# Designing a minibinder against PTS sugar transporter subunit IIA

The target is bacterial PTS sugar transporter subunit IIA.

Target sequence: MNISTLLNERLILPNLTATTKQHVMEEVVKHLAEVQTGINAQELLKALLEREKLGSTGIGNGIAIPHGKLAGLSDIILVFARSTGGVPFEAIDGKPIHLIFLLVAPASSTGGHLKALARLSRLLKNDEFRHALLSAPTAADIMKTIAGEDSRIAV

Starting binder: DESDERIIRIFKRLLRSAAQDNDTSMFRRILREAQREQRNFENEDDRIELRILIIVLRDALEEA

Predicted structure:
Amino acid sequence: MNISTLLNERLILPNLTATTKQHVMEEVVKHLAEVQTGINAQELLKALLEREKLGSTGIGNGIAIPHGKLAGLSDIILVFARSTGGVPFEAIDGKPIHLIFLLVAPASSTGGHLKALARLSRLLKNDEFRHALLSAPTAADIMKTIAGEDSRIAV
Amino acid sequence: DESDERIIRIFKRLLRSAAQDNDTSMFRRILREAQREQRNFENEDDRIELRILIIVLRDALEEA
Repeated sequence: MNISTLLNERLILPNLTATTKQHVMEEVVKHLAEVQTGINAQELLKALLEREKLGSTGIGNGIAIPHGKLAGLSDIILVFARSTGGVPFEAIDGKPIHLIFLLVAPASSTGGHLKALARLSRLLKNDEFRHALLSAPTAADIMKTIAGEDSRIAV
Repeated sequence: DESDERIIRIFKRLLRSAAQDNDTSMFRRILREAQREQRNFENEDDRIELRILIIVLRDALEEA
């Protein structure tokens, strides 16, 4: 599965303004509901926060992968967001997060997001890729960076 | 480093076997061991992989 087929520039937020874990998720969800039809923002936020209660998706190294299921979807949705200043996210290494990969899976799918998480793991192992995402100046450059790394890694 | 990668491969093999057998108690055991091991990992990139594996395990247990 190629992650870059799930993204476009409208699904990239290069300059988050929120400064708390909850506000970051609210900001990303609000944006998604504005650019994507059929998104119930309150339902999505609830699903994301409920998933975080199982254990933070702040996996360290400035990365979070918040995710949840939403009724009425037919396909997985990916949103990338960046905070230059960093946001506390209860990450396992105790450090703020800067790179956020938000996944929304159809509620009807069993484990549908697991393939996307596995692919993200392969991209995020690359330190140069992580640094390129931090330094990219625009959503267009971020999209190029993700697409380039995704095509570099074999299926 | 190389031992961290071998540990991740072992967890992935155990996970595949437990998934084939629908062995929820094995999933919990793998999760507990993976959580313990992540603090001992020296390689940053391997820690990312292990932490995503932990997320996958928790999600699978929630659906089971």

All structures and outcomes here are computed predictions, not experimental measurements.

## Candidate 1

Q38I/R51W/D59W alters the binder's second and third helices. Gln38 grazes target Ile92. Binder Arg51 lies against target Ile59 and Ile92 and hydrogen-bonds to the Ile59 backbone. Asp59 forms a salt bridge with the target's own Arg51 and hydrogen-bonds to its His67 and His113.

Together, these changes severely impair predicted binding. No reliable complex emerges. The tryptophans may be too bulky for these sites, but their effects cannot be separated.

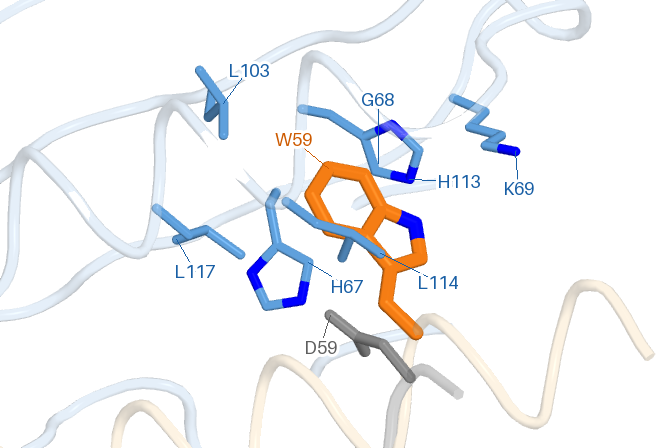
D59W near target His67, His113 and Leu117, with the old side chain gray, the new one orange and target residues blue. Only one of the repeated predictions is pictured each time, with dashes for its possible hydrogen bonds; the text counts only contacts that most of the models share.

## Candidate 2

D59G alone removes the carboxylate held by target Arg51, His67 and His113.

This binder is predicted to bind far more weakly than the parent, and its placement becomes uncertain. Glycine loses the polar contacts and also favors a helix less, so both may contribute.

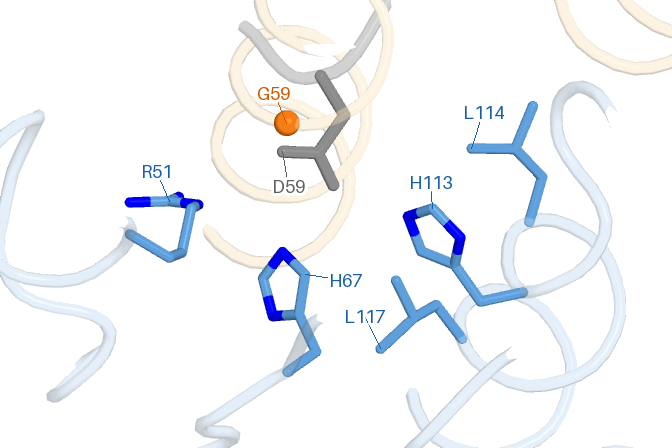
D59G near target Arg51, His67 and His113.

## Candidate 3

D45M/D59E/E63D changes three acids on helix 3. Asp45 pairs with target Arg130 and touches Lys125, Asp59 occupies the histidine site, and Glu63 engages target Lys69 and the Gly111 backbone.

The modelled hold is much looser, with no dependable pose. Positions 59 and 63 keep their charge, so reach may matter there, though the methionine confounds that reading.

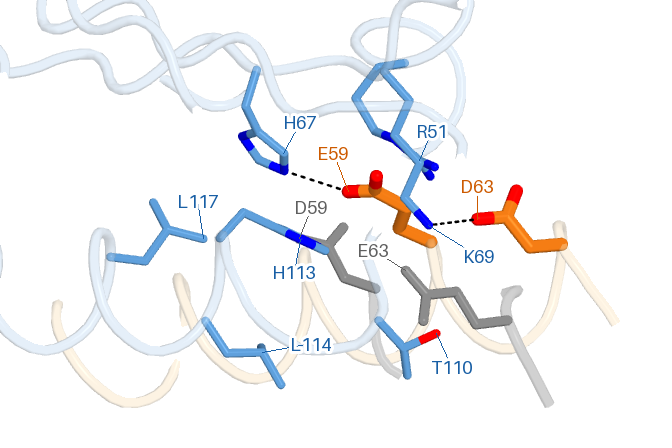
D59E/E63D near target Arg51, His67, Lys69 and His113.

## Candidate 4

I48K/R51V replaces Ile48, which rests on target Asn61, Leu124 and Arg130, and binder Arg51, which reaches the Ile59 backbone.

Against the parent, it likely loses by a wide margin in predicted binding. The model cannot place it with confidence. Lysine would bring positive charge toward Arg130, and valine has no side-chain hydrogen-bond donor; either could be costly.

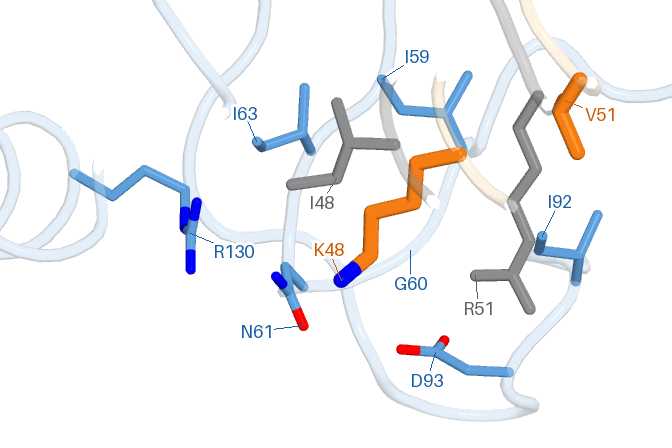
I48K/R51V near target Ile59, Asn61, Ile92 and Arg130.

## Candidate 5

R51K keeps the charge of the binder arginine that lies over target Ile59 and Ile92.

With this change, predicted binding declines, and the pose is unreliable. Charge alone seems insufficient. Arginine's flat guanidinium can both pack and donate to a backbone carbonyl, a combination lysine probably reproduces poorly.

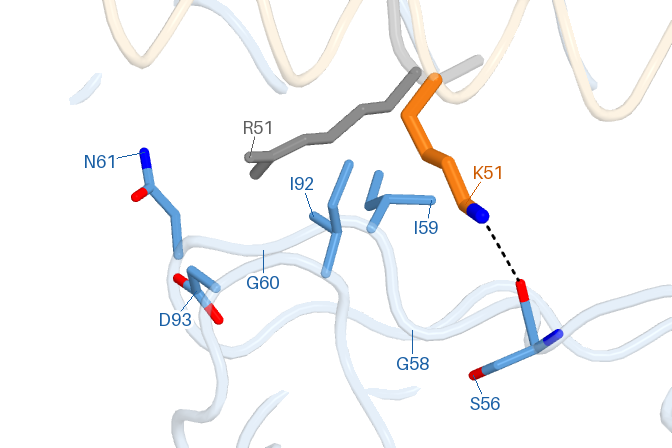
R51K near target Ile59, Gly60 and Ile92.

## Candidate 6

E44N/I55R/D59G replaces Glu44, hydrogen-bonded to target Asn61; Ile55, packed on target Thr57 and Ile65; and Asp59 at the histidines.

These changes greatly impair computed binding and leave no credible pose. D59G is very damaging by itself, so we learn little about the others.

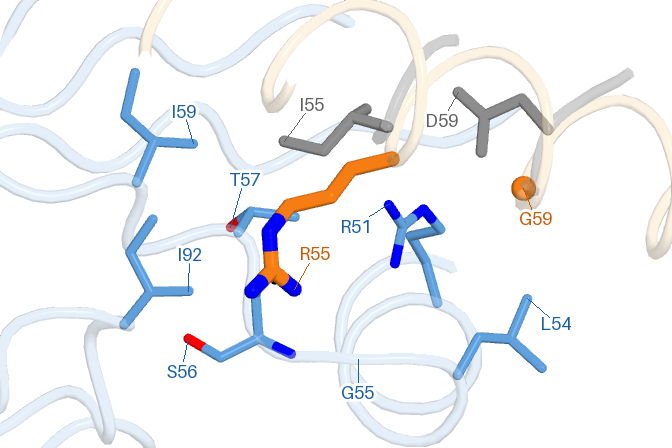
I55R/D59G near target Arg51, Thr57 and Ile59.

## Candidate 7

V56Q puts a longer, polar side chain where binder Val56 touches target Leu114 and Leu117.

This binder is expected to bind more strongly and becomes the parent. Gln56 keeps both leucine contacts and adds a hydrogen bond to the Leu114 backbone. Its methylenes apparently stand in for valine while the amide reaches a polar partner.

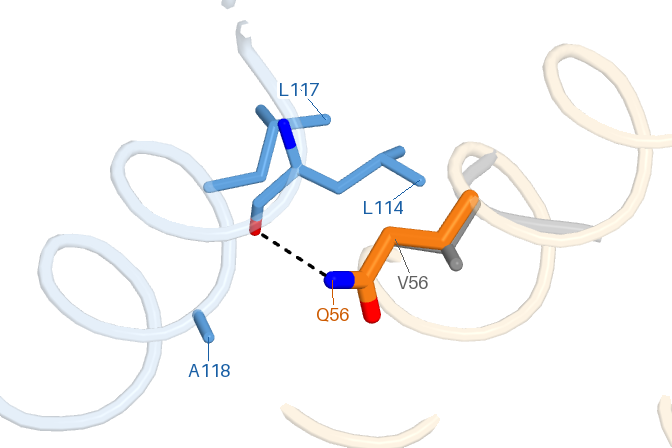
V56Q near target Leu114, Leu117 and Ala118.

## Candidate 8

E49D shortens the binder glutamate that packs and forms a salt bridge with target Lys125.

The predicted grip is looser. Asp49 retains those contacts and adds a hydrogen bond to target Ser121, while Glu63 loses its packing on target Thr110. The contacts do not clearly explain the decline; aspartate's lower helix propensity may contribute.

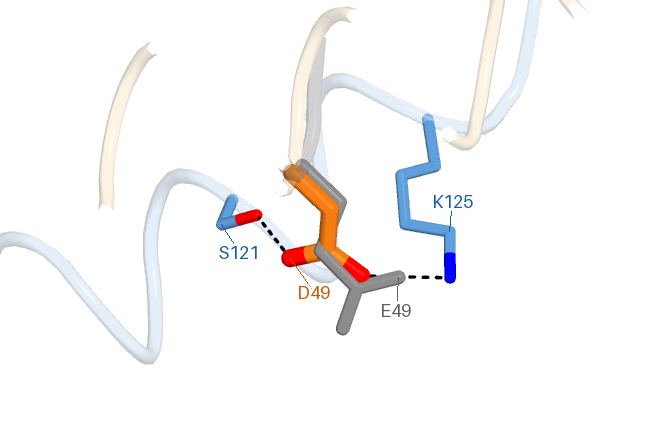
E49D near target Ser121 and Lys125.

## Candidate 9

D45Q neutralizes the binder aspartate that pairs with target Arg130 and leans on Lys125.

In predicted binding, it roughly ties the parent and is not kept. Gln45 still touches Lys125, and binder Glu44 takes over the Arg130 salt bridge, though close to the like charge of target Asp127. That handover may offset the loss.

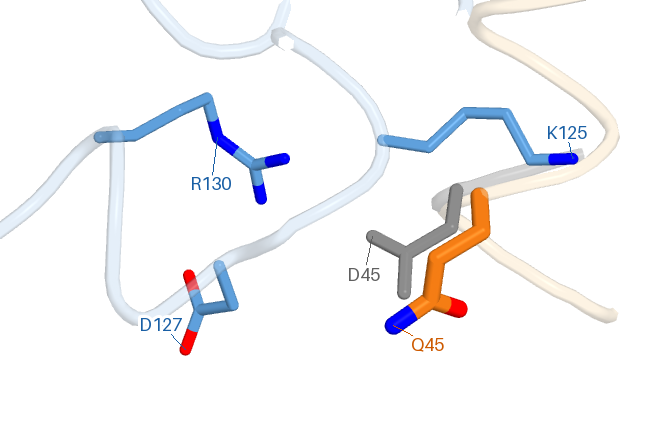
D45Q near target Lys125, Asp127 and Arg130.

## Candidate 10

E44V/E63Q removes acids at both ends of helix 3. In this parent, Glu44 only brushes target Asn61, while Glu63 pairs with Lys69, packs on Thr110 and hydrogen-bonds to the Gly111 backbone.

With both changes, modelled binding declines. Val44 packs on Asn61, but Gln63 makes only glancing contact. Losing the Glu63 interactions is the likelier cause, though it is not isolated.

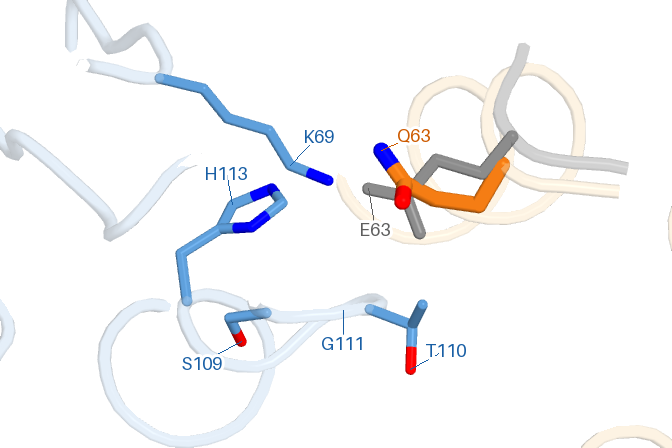
E63Q near target Lys69, Thr110 and Gly111.

## Candidate 11

D45G removes the binder side chain that contacts target Lys125 and Arg130.

It improves predicted binding and is carried forward. Gly45 scarcely meets either residue. Glu44 again pairs with Arg130 near Asp127, and Ile48 gains packing on target Ile63. Since D45Q produces the same handover without benefit, the gain may come from room for the helix to settle.

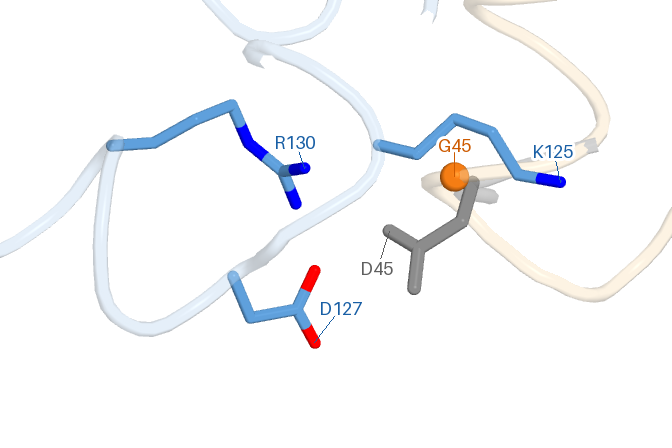
D45G near target Lys125, Asp127 and Arg130.

## Candidate 12

E49D returns, now in the Gly45 parent, where Glu49 still packs and pairs with target Lys125.

This binder is computed to bind more weakly. Asp49 again keeps Lys125 and adds the Ser121 hydrogen bond. The repeat suggests a real preference for glutamate within the model, perhaps for its reach or helical tendency.

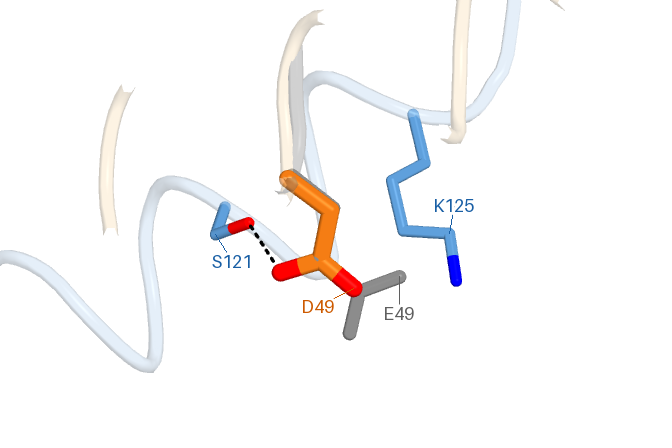
E49D near target Ser121 and Lys125.

## Candidate 13

E44V/R47Q/R58Q removes three binder charges. Glu44 here hydrogen-bonds to target Asn61 and sits between Arg130 and Asp127. Arg47 skims Asn61, and Arg58 lightly touches target Arg51, Leu54 and Gly55.

The predicted hold is tighter, and this becomes the parent. Val44 packs on Asn61, though Ile48 no longer does. Gln47 hydrogen-bonds to Asn61, and Gln58 to target Arg51. These bonds, and the removal of like charges near target Asp127 and Arg51, plausibly outweigh the lost salt bridge, but no single change can be credited.

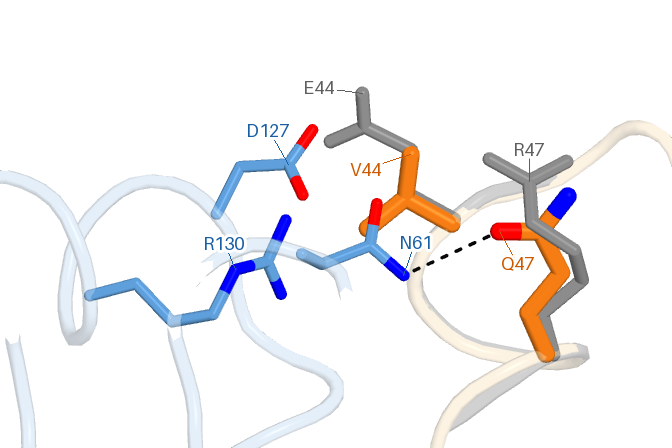
E44V/R47Q near target Asn61, Asp127 and Arg130.

## Candidate 14

G45D/Q47F/D59E alters Gly45, barely in contact with target Lys125; Gln47, bonded to Asn61; and Asp59, held by Arg51 and the histidines.

Against the parent, it likely loses heavily in computed binding. Asp45 regains Lys125 and Arg130, and Phe47 trades Asn61 for packing on target Ile92. Glu59 keeps Arg51 and His67 but loses His113. Binder Arg51 also loses its backbone hydrogen bond, and Ile55 shifts from target Thr57 to Leu117. The longer acid may displace the helix, although the other changes could share the blame.

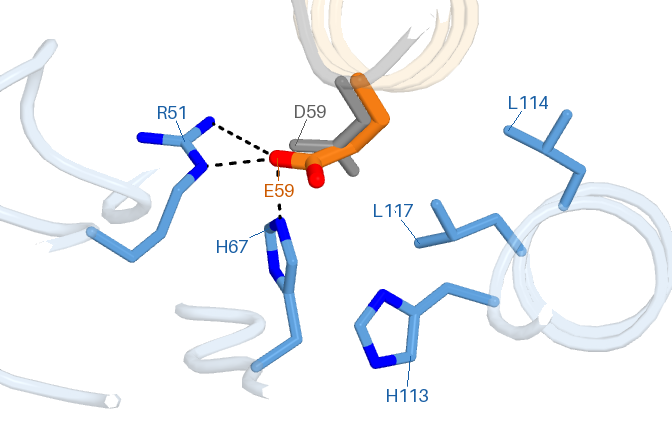
D59E near target Arg51, His67 and His113.

## Candidate 15

I30V/I55L changes Ile30 on helix 2, which has no persistent target contact, and Ile55, which now rests on target Thr57 and Ile59.

With these changes, expected binding improves, and both are kept. Val30 makes no lasting contact either, while Leu55 packs on Thr57, Ile59 and also Ile65. Leucine probably fills this hydrophobic patch better, though an indirect effect of Val30 remains possible.

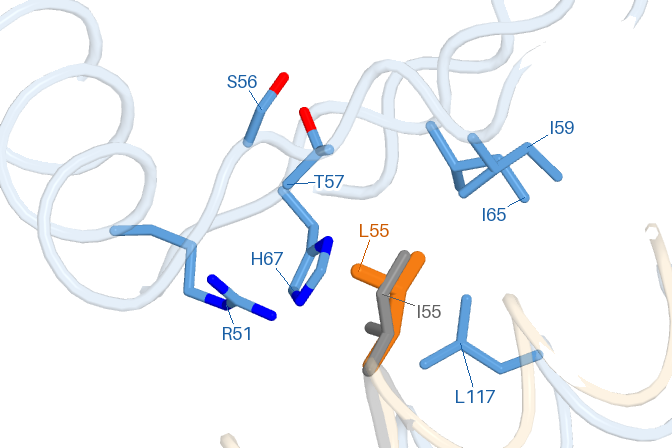
I55L near target Thr57, Ile59 and Ile65.

## Candidate 16

E49K reverses the charge of the binder residue paired with target Lys125.

It sharply impairs predicted binding. Lys49 sits close to Lys125, so the likely cause is repulsion replacing attraction.

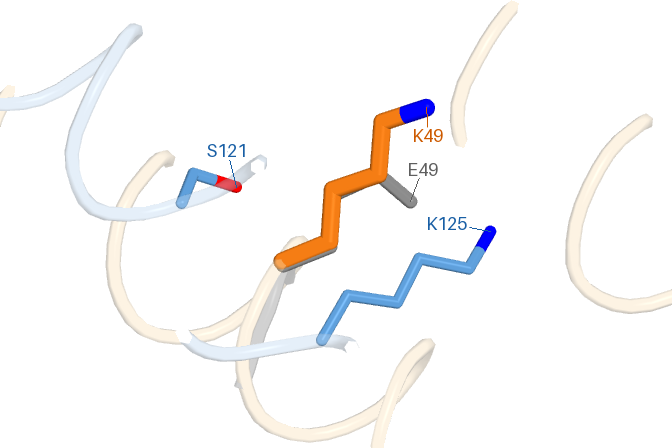
E49K near target Ser121 and Lys125.

## Candidate 17

F27L replaces a helix 2 phenylalanine that has no stable contact with the target.

This binder is predicted to bind about as strongly as the parent and is not kept. Leu27 also stays off the interface, which probably explains the result. Ile48 regains packing on target Asn61 without evident benefit.

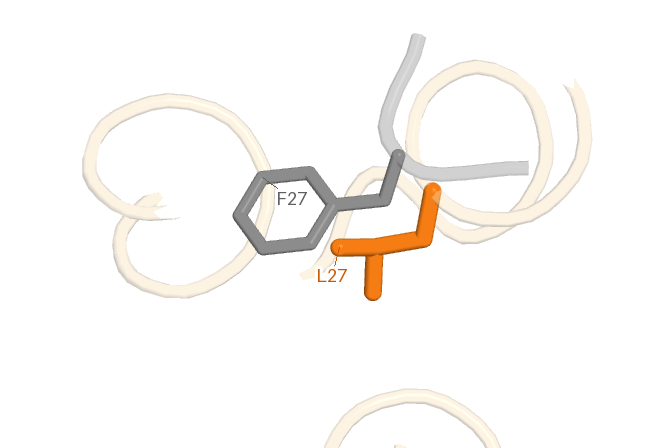
F27L, with no target residue close enough to be drawn.

## What the predictions favor

The best design is candidate 15, carrying I30V/E44V/D45G/R47Q/I55L/V56Q/R58Q. It is predicted to bind far better than the starting binder, with a confidently modelled interface.

Final binder: DESDERIIRIFKRLLRSAAQDNDTSMFRRVLREAQREQRNFENVGDQIELRILILQLQDALEEA

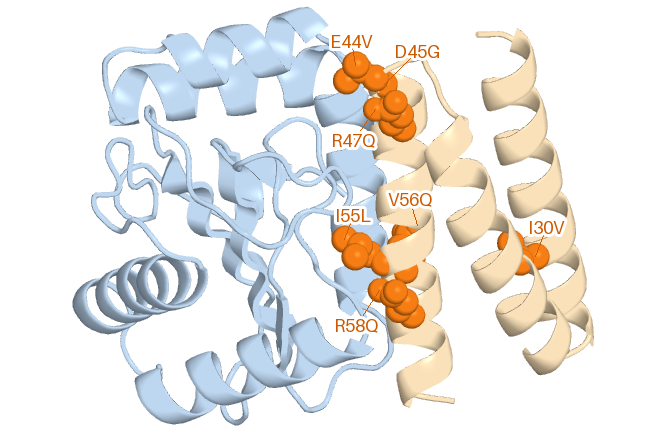
The final complex, with the target pale blue, the binder pale orange and side chains that differ from the start as orange spheres.

The predictions favor one helix, the binder's third, presenting a hydrophobic center flanked by well-placed polar groups. Ile48, Ile52 and Leu55 cover the target surface formed by Ile59, Ile63, Ile65, Leu117 and Leu124. Binder position 51 favors arginine, which packs on target Ile92 and bonds to the Ile59 backbone.

The target's basic groups call for acids of particular lengths: aspartate at binder position 59 for Arg51, His67 and His113, glutamate at 49 for Lys125, and probably glutamate at 63 for Lys69. Binder Asp46 also pairs with Lys125 in the final model.

Around these, neutral residues do well. Gln56 combines leucine packing with a backbone hydrogen bond, and glycine suits position 45. Val44, Gln47 and Gln58, facing target Asn61 and Arg51, are supported only as a set.

The predictions argue against removing Asp59, replacing binder Arg51 even with lysine, and shortening Glu49 or reversing its charge. Glutamate or tryptophan at 59 is also suspect, though each appears only alongside other changes.